# A nanobody against a Thermofilaceae AsnC/Lrp domain protein

Target sequence: MSEKITVYILVNTQVGKEDEVLKAIRSMEFVEEAYVVYGEFDIIAKLKLPALELLEQAVSNIRKMGGVTKTSTLITSSR

Starting nanobody (VHH) sequence: QVQLQESGGGLVQPGGSLRLSCAASGSISSFNSVGWYRQPPGKQREWVATIFRSGSTVYADSVKGRFAISRDNAKNTVYLQMNDLKPEDTAVYYCNAHLYGVDSWGQGTQVTVSS

In silico complex, binder last:
């Protein structure tokens, strides 16, 4: 059976906006889990998409959130 | 684990309509999403439509305006209304329910669109 597509989106935020952005990301229909992290990015989000054609909409929705400064998208391989 | 059973498939002429049902053994409203996929003959399974817990819906471009997904929580059933059916809609249609990284799948129902 075909499986949904797993995508990780790495997010940077304005200083002090991490919790606000995390809460908004966690409310998205496609998001399974998300965490504030340390390192180059501030937040990692795991998304499950029914199809890859929905990725642009998901990324756009995150980019539009107040406090989001950068996103980076990792699409998992089937391997 | 929830069991899903599809029904409502069959043979229909182009331009016709069918309504597929996906009945769940448990509460359908507790899933993050419930959706329909289809596998055309000799092709990979493809996504068709999804309804989220919130009631929001999303559709594949190939079916927008012709198919409508809906949910009846009291009956623990998700529907796919298929209108203006075309030969390329011929496939086995599968129901999927998703909760926190776990997917449940039905056994599938055959839809054949042929003159």
């Amino acid at each position: 059976m075909s499986e949904k597509i797993t995508v990780y989106i790495l997010v940077n935020t304005q200083v002090g906006k991490e919790d606000e952005v995390l809460k908004a990301i966690r409310s998205m229909e496609f998001v399974e889990e998300a965490y504030v992290v340390y390192g180059e990015f501030d937040i990692i989000a795991k998304l499950k998409l029914p199809a890859l054609e929905l990725l642009e909409q998901a990324v756009s929705n995150i980019r539009k959130m107040g406090g989001v400064t950068k996103t980076s998208t990792l699409i998992t391989s089937s391997r | 684990q929830v069991q899903l059973q599809e029904s409502g498939g069959g043979l229909v002429q182009p331009g016709g309509s069918l309504r597929l049902s996906c009945a769940a053994s448990g509460s359908i409203s507790s899933f993050n999403s419930v959706g329909w996929y289809r596998q055309p003959p000799g092709k990979q399974r493809e996504w068709v439509a999804t309804i989220f817990r919130s009631g929001s819906t999303v559709y594949a471009d190939s079916v927008k305006g012709r198919f409508a997904i809906s949910r009846d929580n009291a009956k623990n059933t998700v529907y796919l209304q298929m209108n203006d059916l075309k030969p390329e809609d011929t496939a086995v249609y599968y129901c999927n329910a998703h909760l926190y990284g776990v997917d449940s799948w039905g056994q599938g129902t055959q839809v054949t669109v042929s003159s």

The target is a transcription regulator AsnC/Lrp ligand binding domain-containing protein from Thermofilaceae, possibly a single domain of it. The site includes target loop residues K4, E29, F30, P50 and A51, target strand residues E32 and K48, and target helix residues E53 and L54. Numbering is sequential along each chain, without an antibody scheme, and residues belong to the binder unless marked as the target's.

Structures and effects on binding are all computed, not measured. Each variant is built on and compared with the best design so far, called the reference.

## CDR2 and the target's E29–F30 loop

Do F52→I and H98→S compromise binding?

Result: Yes, predicted binding is compromised. In the reference, F52 in CDR2 rests against target E29 and F30, while H98 in CDR3 lies against target K4 and hydrogen-bonds to target E32. The variant has no reliable pose. Removing both rings may leave gaps, but their effects cannot be separated.

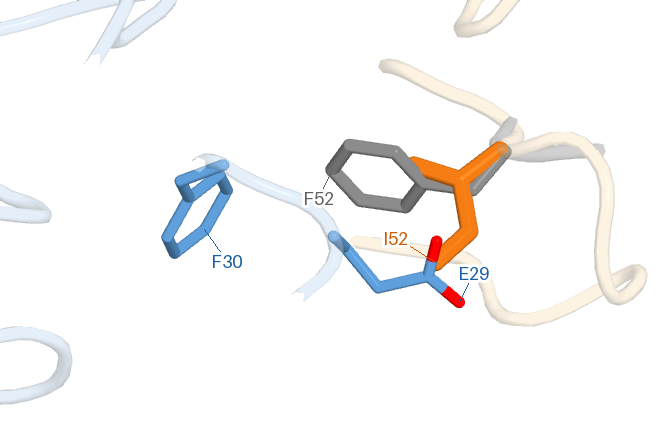
F52→I overlaid on the reference pose near target E29 and F30, with the old side chain gray, the new one orange and target residues blue. Here and below, any dashes link polar atoms that lie close in one sampled model; the text counts only contacts that most of the models share.

Will F52→L, S56→F and G101→A let the binder engage the target more strongly?

Result: No, less strongly, by prediction, and its placement is uncertain. Besides replacing the F52 ring, this adds bulk where S56 grazes target E29. It also alters G101, whose backbone hydrogen-bonds to target E32 and may need glycine's flexibility to do so.

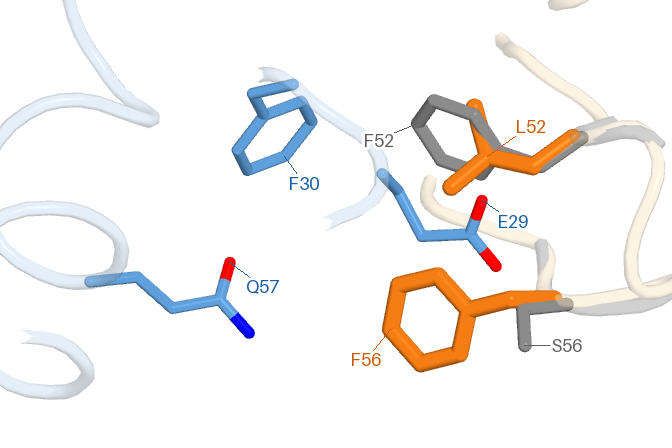
F52→L and S56→F overlaid on the reference pose near target E29, F30 and Q57.

Does pairing S56→P with Y100→S favour binding or disfavour it?

Result: It disfavours modelled binding, and no dependable pose emerges. S56 and Y100 only brush target E29 and E32, respectively, so the contacts explain little. Proline might distort CDR2.

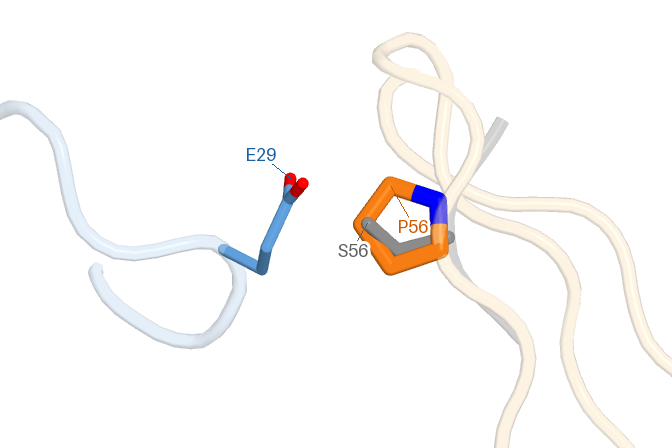
S56→P overlaid on the reference pose near target E29.

If F52→S, L99→A and Y100→P are introduced, does binding go down?

Result: No, predicted binding holds about steady, and the starting design remains the reference. The pose shifts: S52 touches target E29 but not F30, while A99 and P100 make only glancing contacts. Hydrogen bonds from S54 to target E29 and from D61 to target E53 disappear. In possible compensation, N32 bonds to the target M28 backbone and T50 meets target F30.

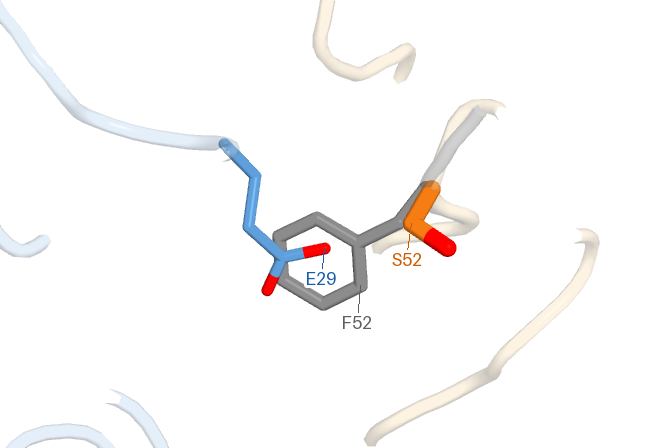
F52→S near target E29, with the old binder overlaid on the new pose.

## CDR3, its neighbouring loops and target K4 and E32

Can the variant with H98→W and V102→Y out-bind the reference?

Result: Yes, it is predicted to, and it becomes the reference. W98 gives up histidine's hydrogen bond but lies against target K4, E32 and K48, and W105 gains contact with target E3. The broad indole ring plausibly suits the carbon stems of these charged side chains. Position 102 makes no stable contact before or after, though an indirect contribution remains possible.

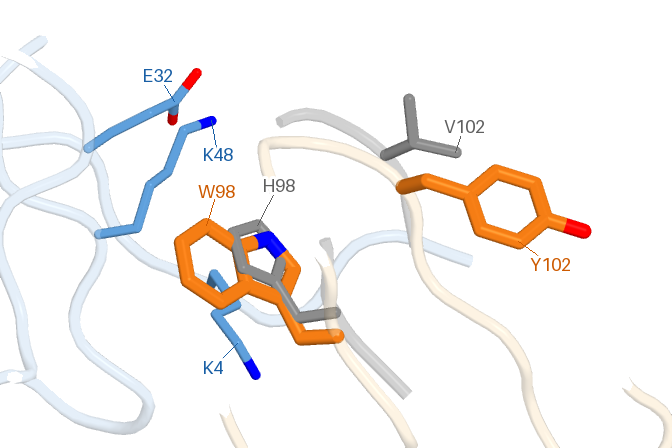
H98→W and V102→Y with target K4, E32 and K48.

Up, down or flat: where does binding go after S54→K and W98→I?

Result: Far down in the prediction, with no trustworthy pose. Isoleucine probably cannot span the surface that W98 covers. Lysine complements target E29 in charge, but replaces a short serine already hydrogen-bonded to it.

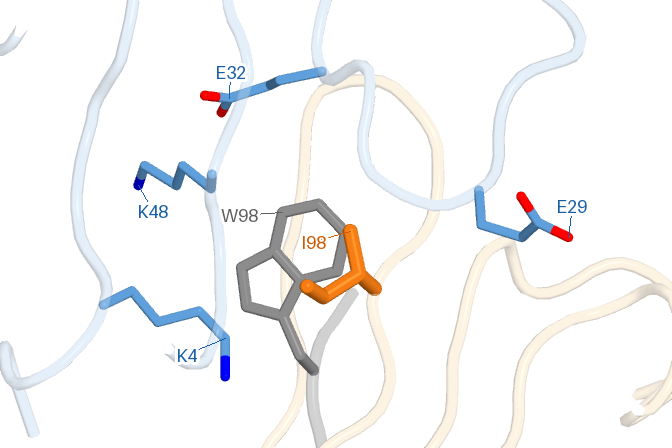
W98→I with target K4, E29, E32 and K48.

Is binding compromised by F52→L with Y100→K?

Result: Yes, modelled binding is severely compromised, and the binder cannot be placed with confidence. Leucine may fit target E29 and F30 less well than the flat ring does. Y100 only skims target E32, and any attraction lysine offers there fails to rescue the pair.

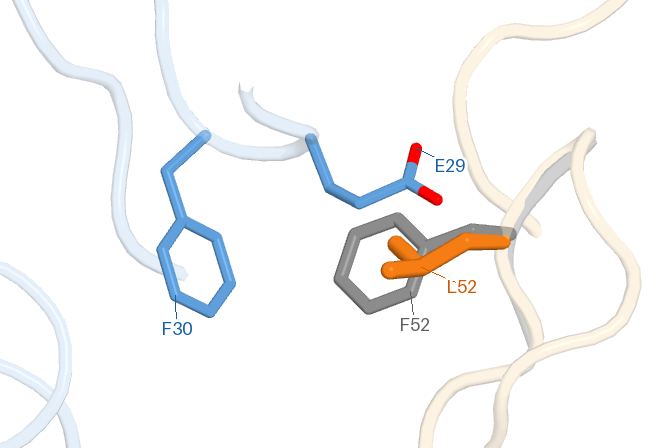
F52→L overlaid on the reference pose near target E29 and F30.

Will S54→R and D103→Q make the binder engage more strongly?

Result: No, it is expected to engage less strongly, and its pose is unresolved. Another long, positive side chain replaces the serine bonded to target E29. D103 lightly touches target M1, S2 and K4, so neutralising it may remove an attraction to that lysine.

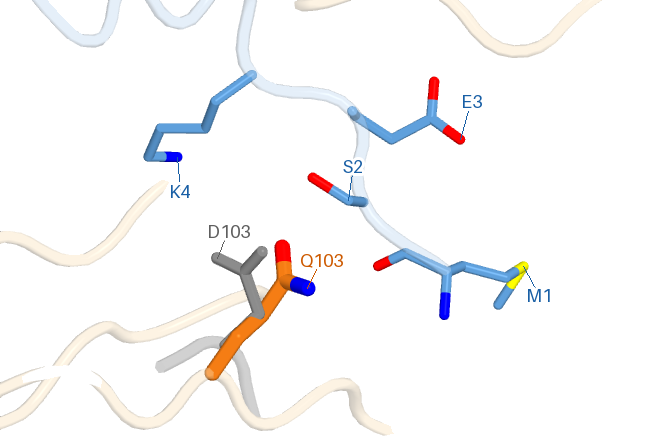
D103→Q overlaid on the reference pose near target M1, S2, E3 and K4.

Do S33→T and Y100→P favour binding or disfavour it?

Result: They favour predicted binding, and both are carried forward. P100 sits against target E32, which tyrosine only grazes, and may stiffen CDR3 in a useful shape. T33 in CDR1 keeps a light touch on target K4 and adds one on target E29. N32 gains a hydrogen bond to the target E29 backbone, and T50 meets target P50. Y37 switches its hydrogen bond from target K4 to the target P50 backbone, while D61 loses its bond to target E53. Neither substitution can take sole credit.

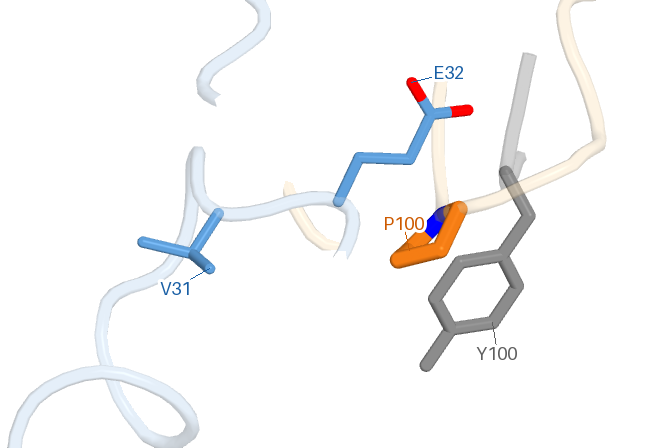
Y100→P with target V31 and E32.

So if W98→S and P100→Y are introduced, does binding go down?

Result: Yes, computed binding drops steeply, leaving no credible pose. In this reference W98 reaches target K4, F30, E32 and K48, far more than serine is likely to cover. Restoring tyrosine also removes the proline that fits against target E32.

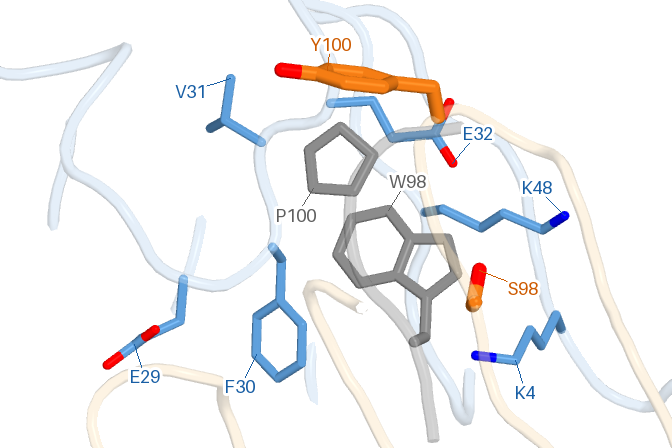
W98→S and P100→Y with target K4, F30, E32 and K48.

Can a variant carrying S54→D, W98→F and P100→D out-bind the reference?

Result: No, its predicted binding falls short. The binder shifts, and position 54 trades hydrogen bonds with target E29 for a salt bridge to target K64. F98 moves onto target M28 and E29, and D100 has no lasting contact. Repulsion between the new aspartates and target E29 and E32 could drive the move, as could the smaller ring.

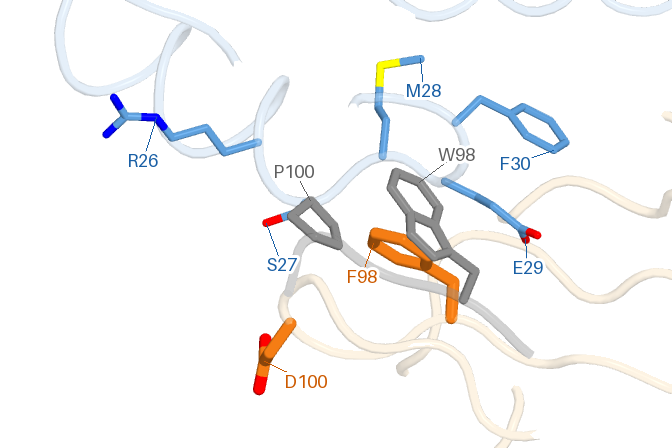
W98→F and P100→D with target R26 through F30, the old binder overlaid on the new pose.

Is binding up, down or flat after G101→Y and D103→W?

Result: Sharply down, as modelled, with placement uncertain. In the reference, the G101 backbone bonds to target E32 and D103 now forms a salt bridge with target K4. Tryptophan cannot supply that charge, and two large rings may crowd the loop.

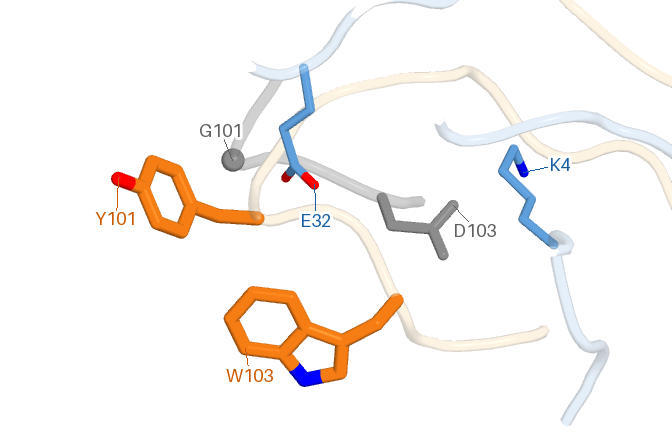
G101→Y and D103→W overlaid on the reference pose near target K4 and E32.

## The three CDRs around target R26 to E32

Do N32→K, F52→A and V58→K compromise binding?

Result: They don't; they strengthen predicted binding, and this variant becomes the reference. Where N32 bonds to the target E29 backbone, K32 reaches the backbone of target R26, M28 and V31, whose carbonyl oxygens suit lysine's positive tip. K58 keeps valine's contact with target L54, adds target F30 and forms a salt bridge with target E29.

A52 retains only the contact with target E29, but T33 and T50 now lie against target F30, suggesting that the smaller residue lets its neighbours approach. Y37 and T50 lose their contacts with target P50, and R53 loses a backbone bond to target E29. The gain belongs to the three substitutions together.

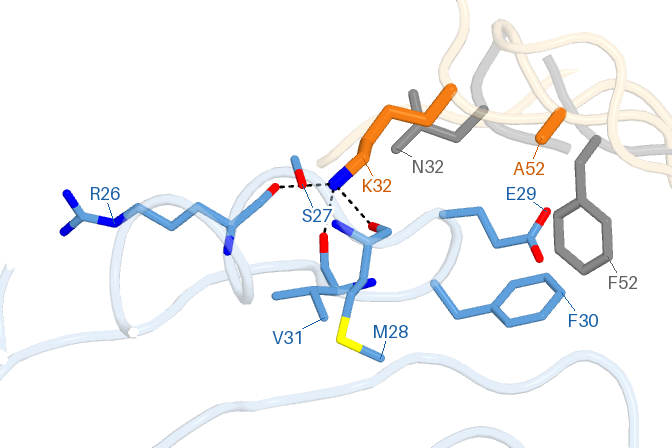
N32→K and F52→A with target R26 through V31.

Will K32→N, A52→S and P100→Y let the binder hold the target more strongly?

Result: No, far less strongly, by prediction, and without a convincing pose. Asparagine is probably too short for lysine's backbone bonds, serine makes the A52 contact with target E29 more polar, and the proline against target E32 is gone.

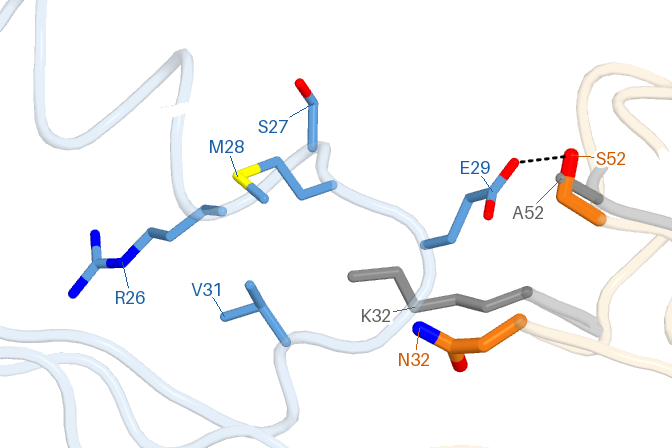
K32→N and A52→S with target R26, M28, E29 and V31.

Does combining A52→V with D103→A favour binding or disfavour it?

Result: It strongly disfavours computed binding, and the new contacts cannot be read reliably. Branched valine may be too wide where alanine meets target E29, and A103 cannot keep the salt bridge to target K4.

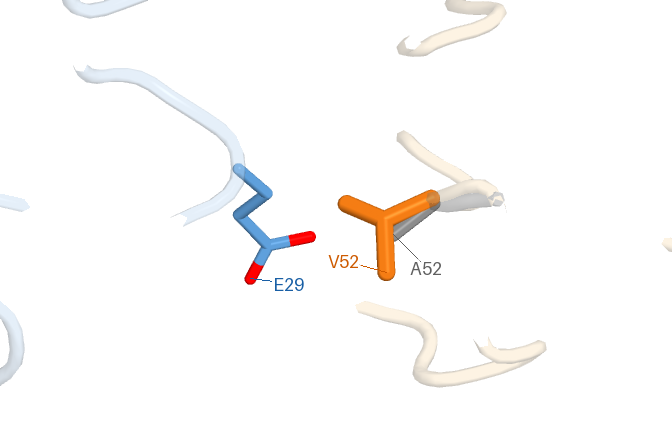
A52→V overlaid on the reference pose near target E29.

With N96→Y and P100→S, does binding go down?

Result: Yes, predicted binding drops greatly, and the pose is uncertain. Bulky tyrosine may disrupt the hydrogen bond from position 96 to target K4, while serine may loosen the loop where P100 meets target E32.

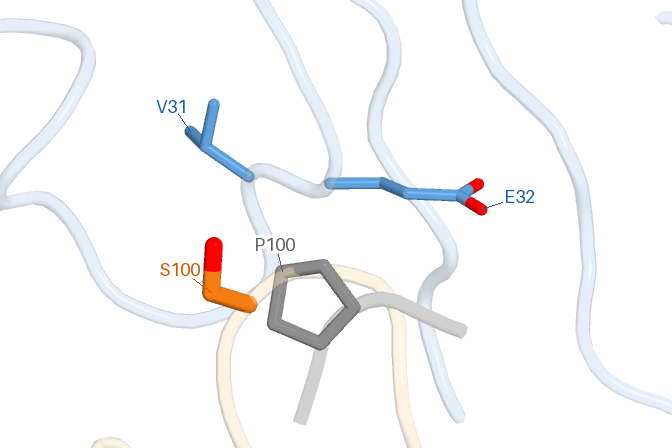
P100→S with target V31 and E32.

## The whole interface

The best design carries N32→K, S33→T, F52→A, V58→K, H98→W, Y100→P and V102→Y. Its predicted binding is far better than the starting design's, and its interface is modelled with moderate confidence.

Final sequence: QVQLQESGGGLVQPGGSLRLSCAASGSISSFKTVGWYRQPPGKQREWVATIARSGSTKYADSVKGRFAISRDNAKNTVYLQMNDLKPEDTAVYYCNAWLPGYDSWGQGTQVTVSS

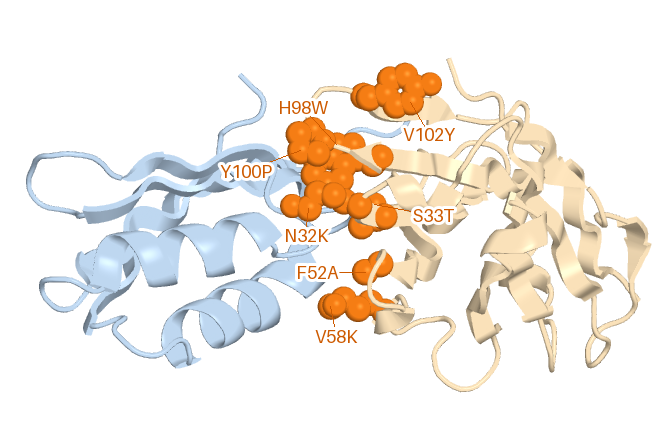
The final complex, with the target pale blue, the binder pale orange and side chains that differ from the start as orange spheres.

In CDR3, the predictions favour a broad aromatic W98 across target K4, F30, E32 and K48, and proline at 100 against target E32. Target K4 takes polar partners, with a hydrogen bond from N96 and a salt bridge from D103.

Around the target's E29–F30 loop, they favour a long, positive K32 reaching the target backbone and K58 pairing with target E29, alongside compact T33, T50 and A52. Framework W47 covers target P50, A51, E53 and L54 in both the starting and final designs.

Because the substitutions come in groups, each preference is an inference. With that caution, the predictions favour avoiding smaller replacements for W98, charged residues at 54 or 100, added bulk at 96 or 101, and loss of the negative charge at 103.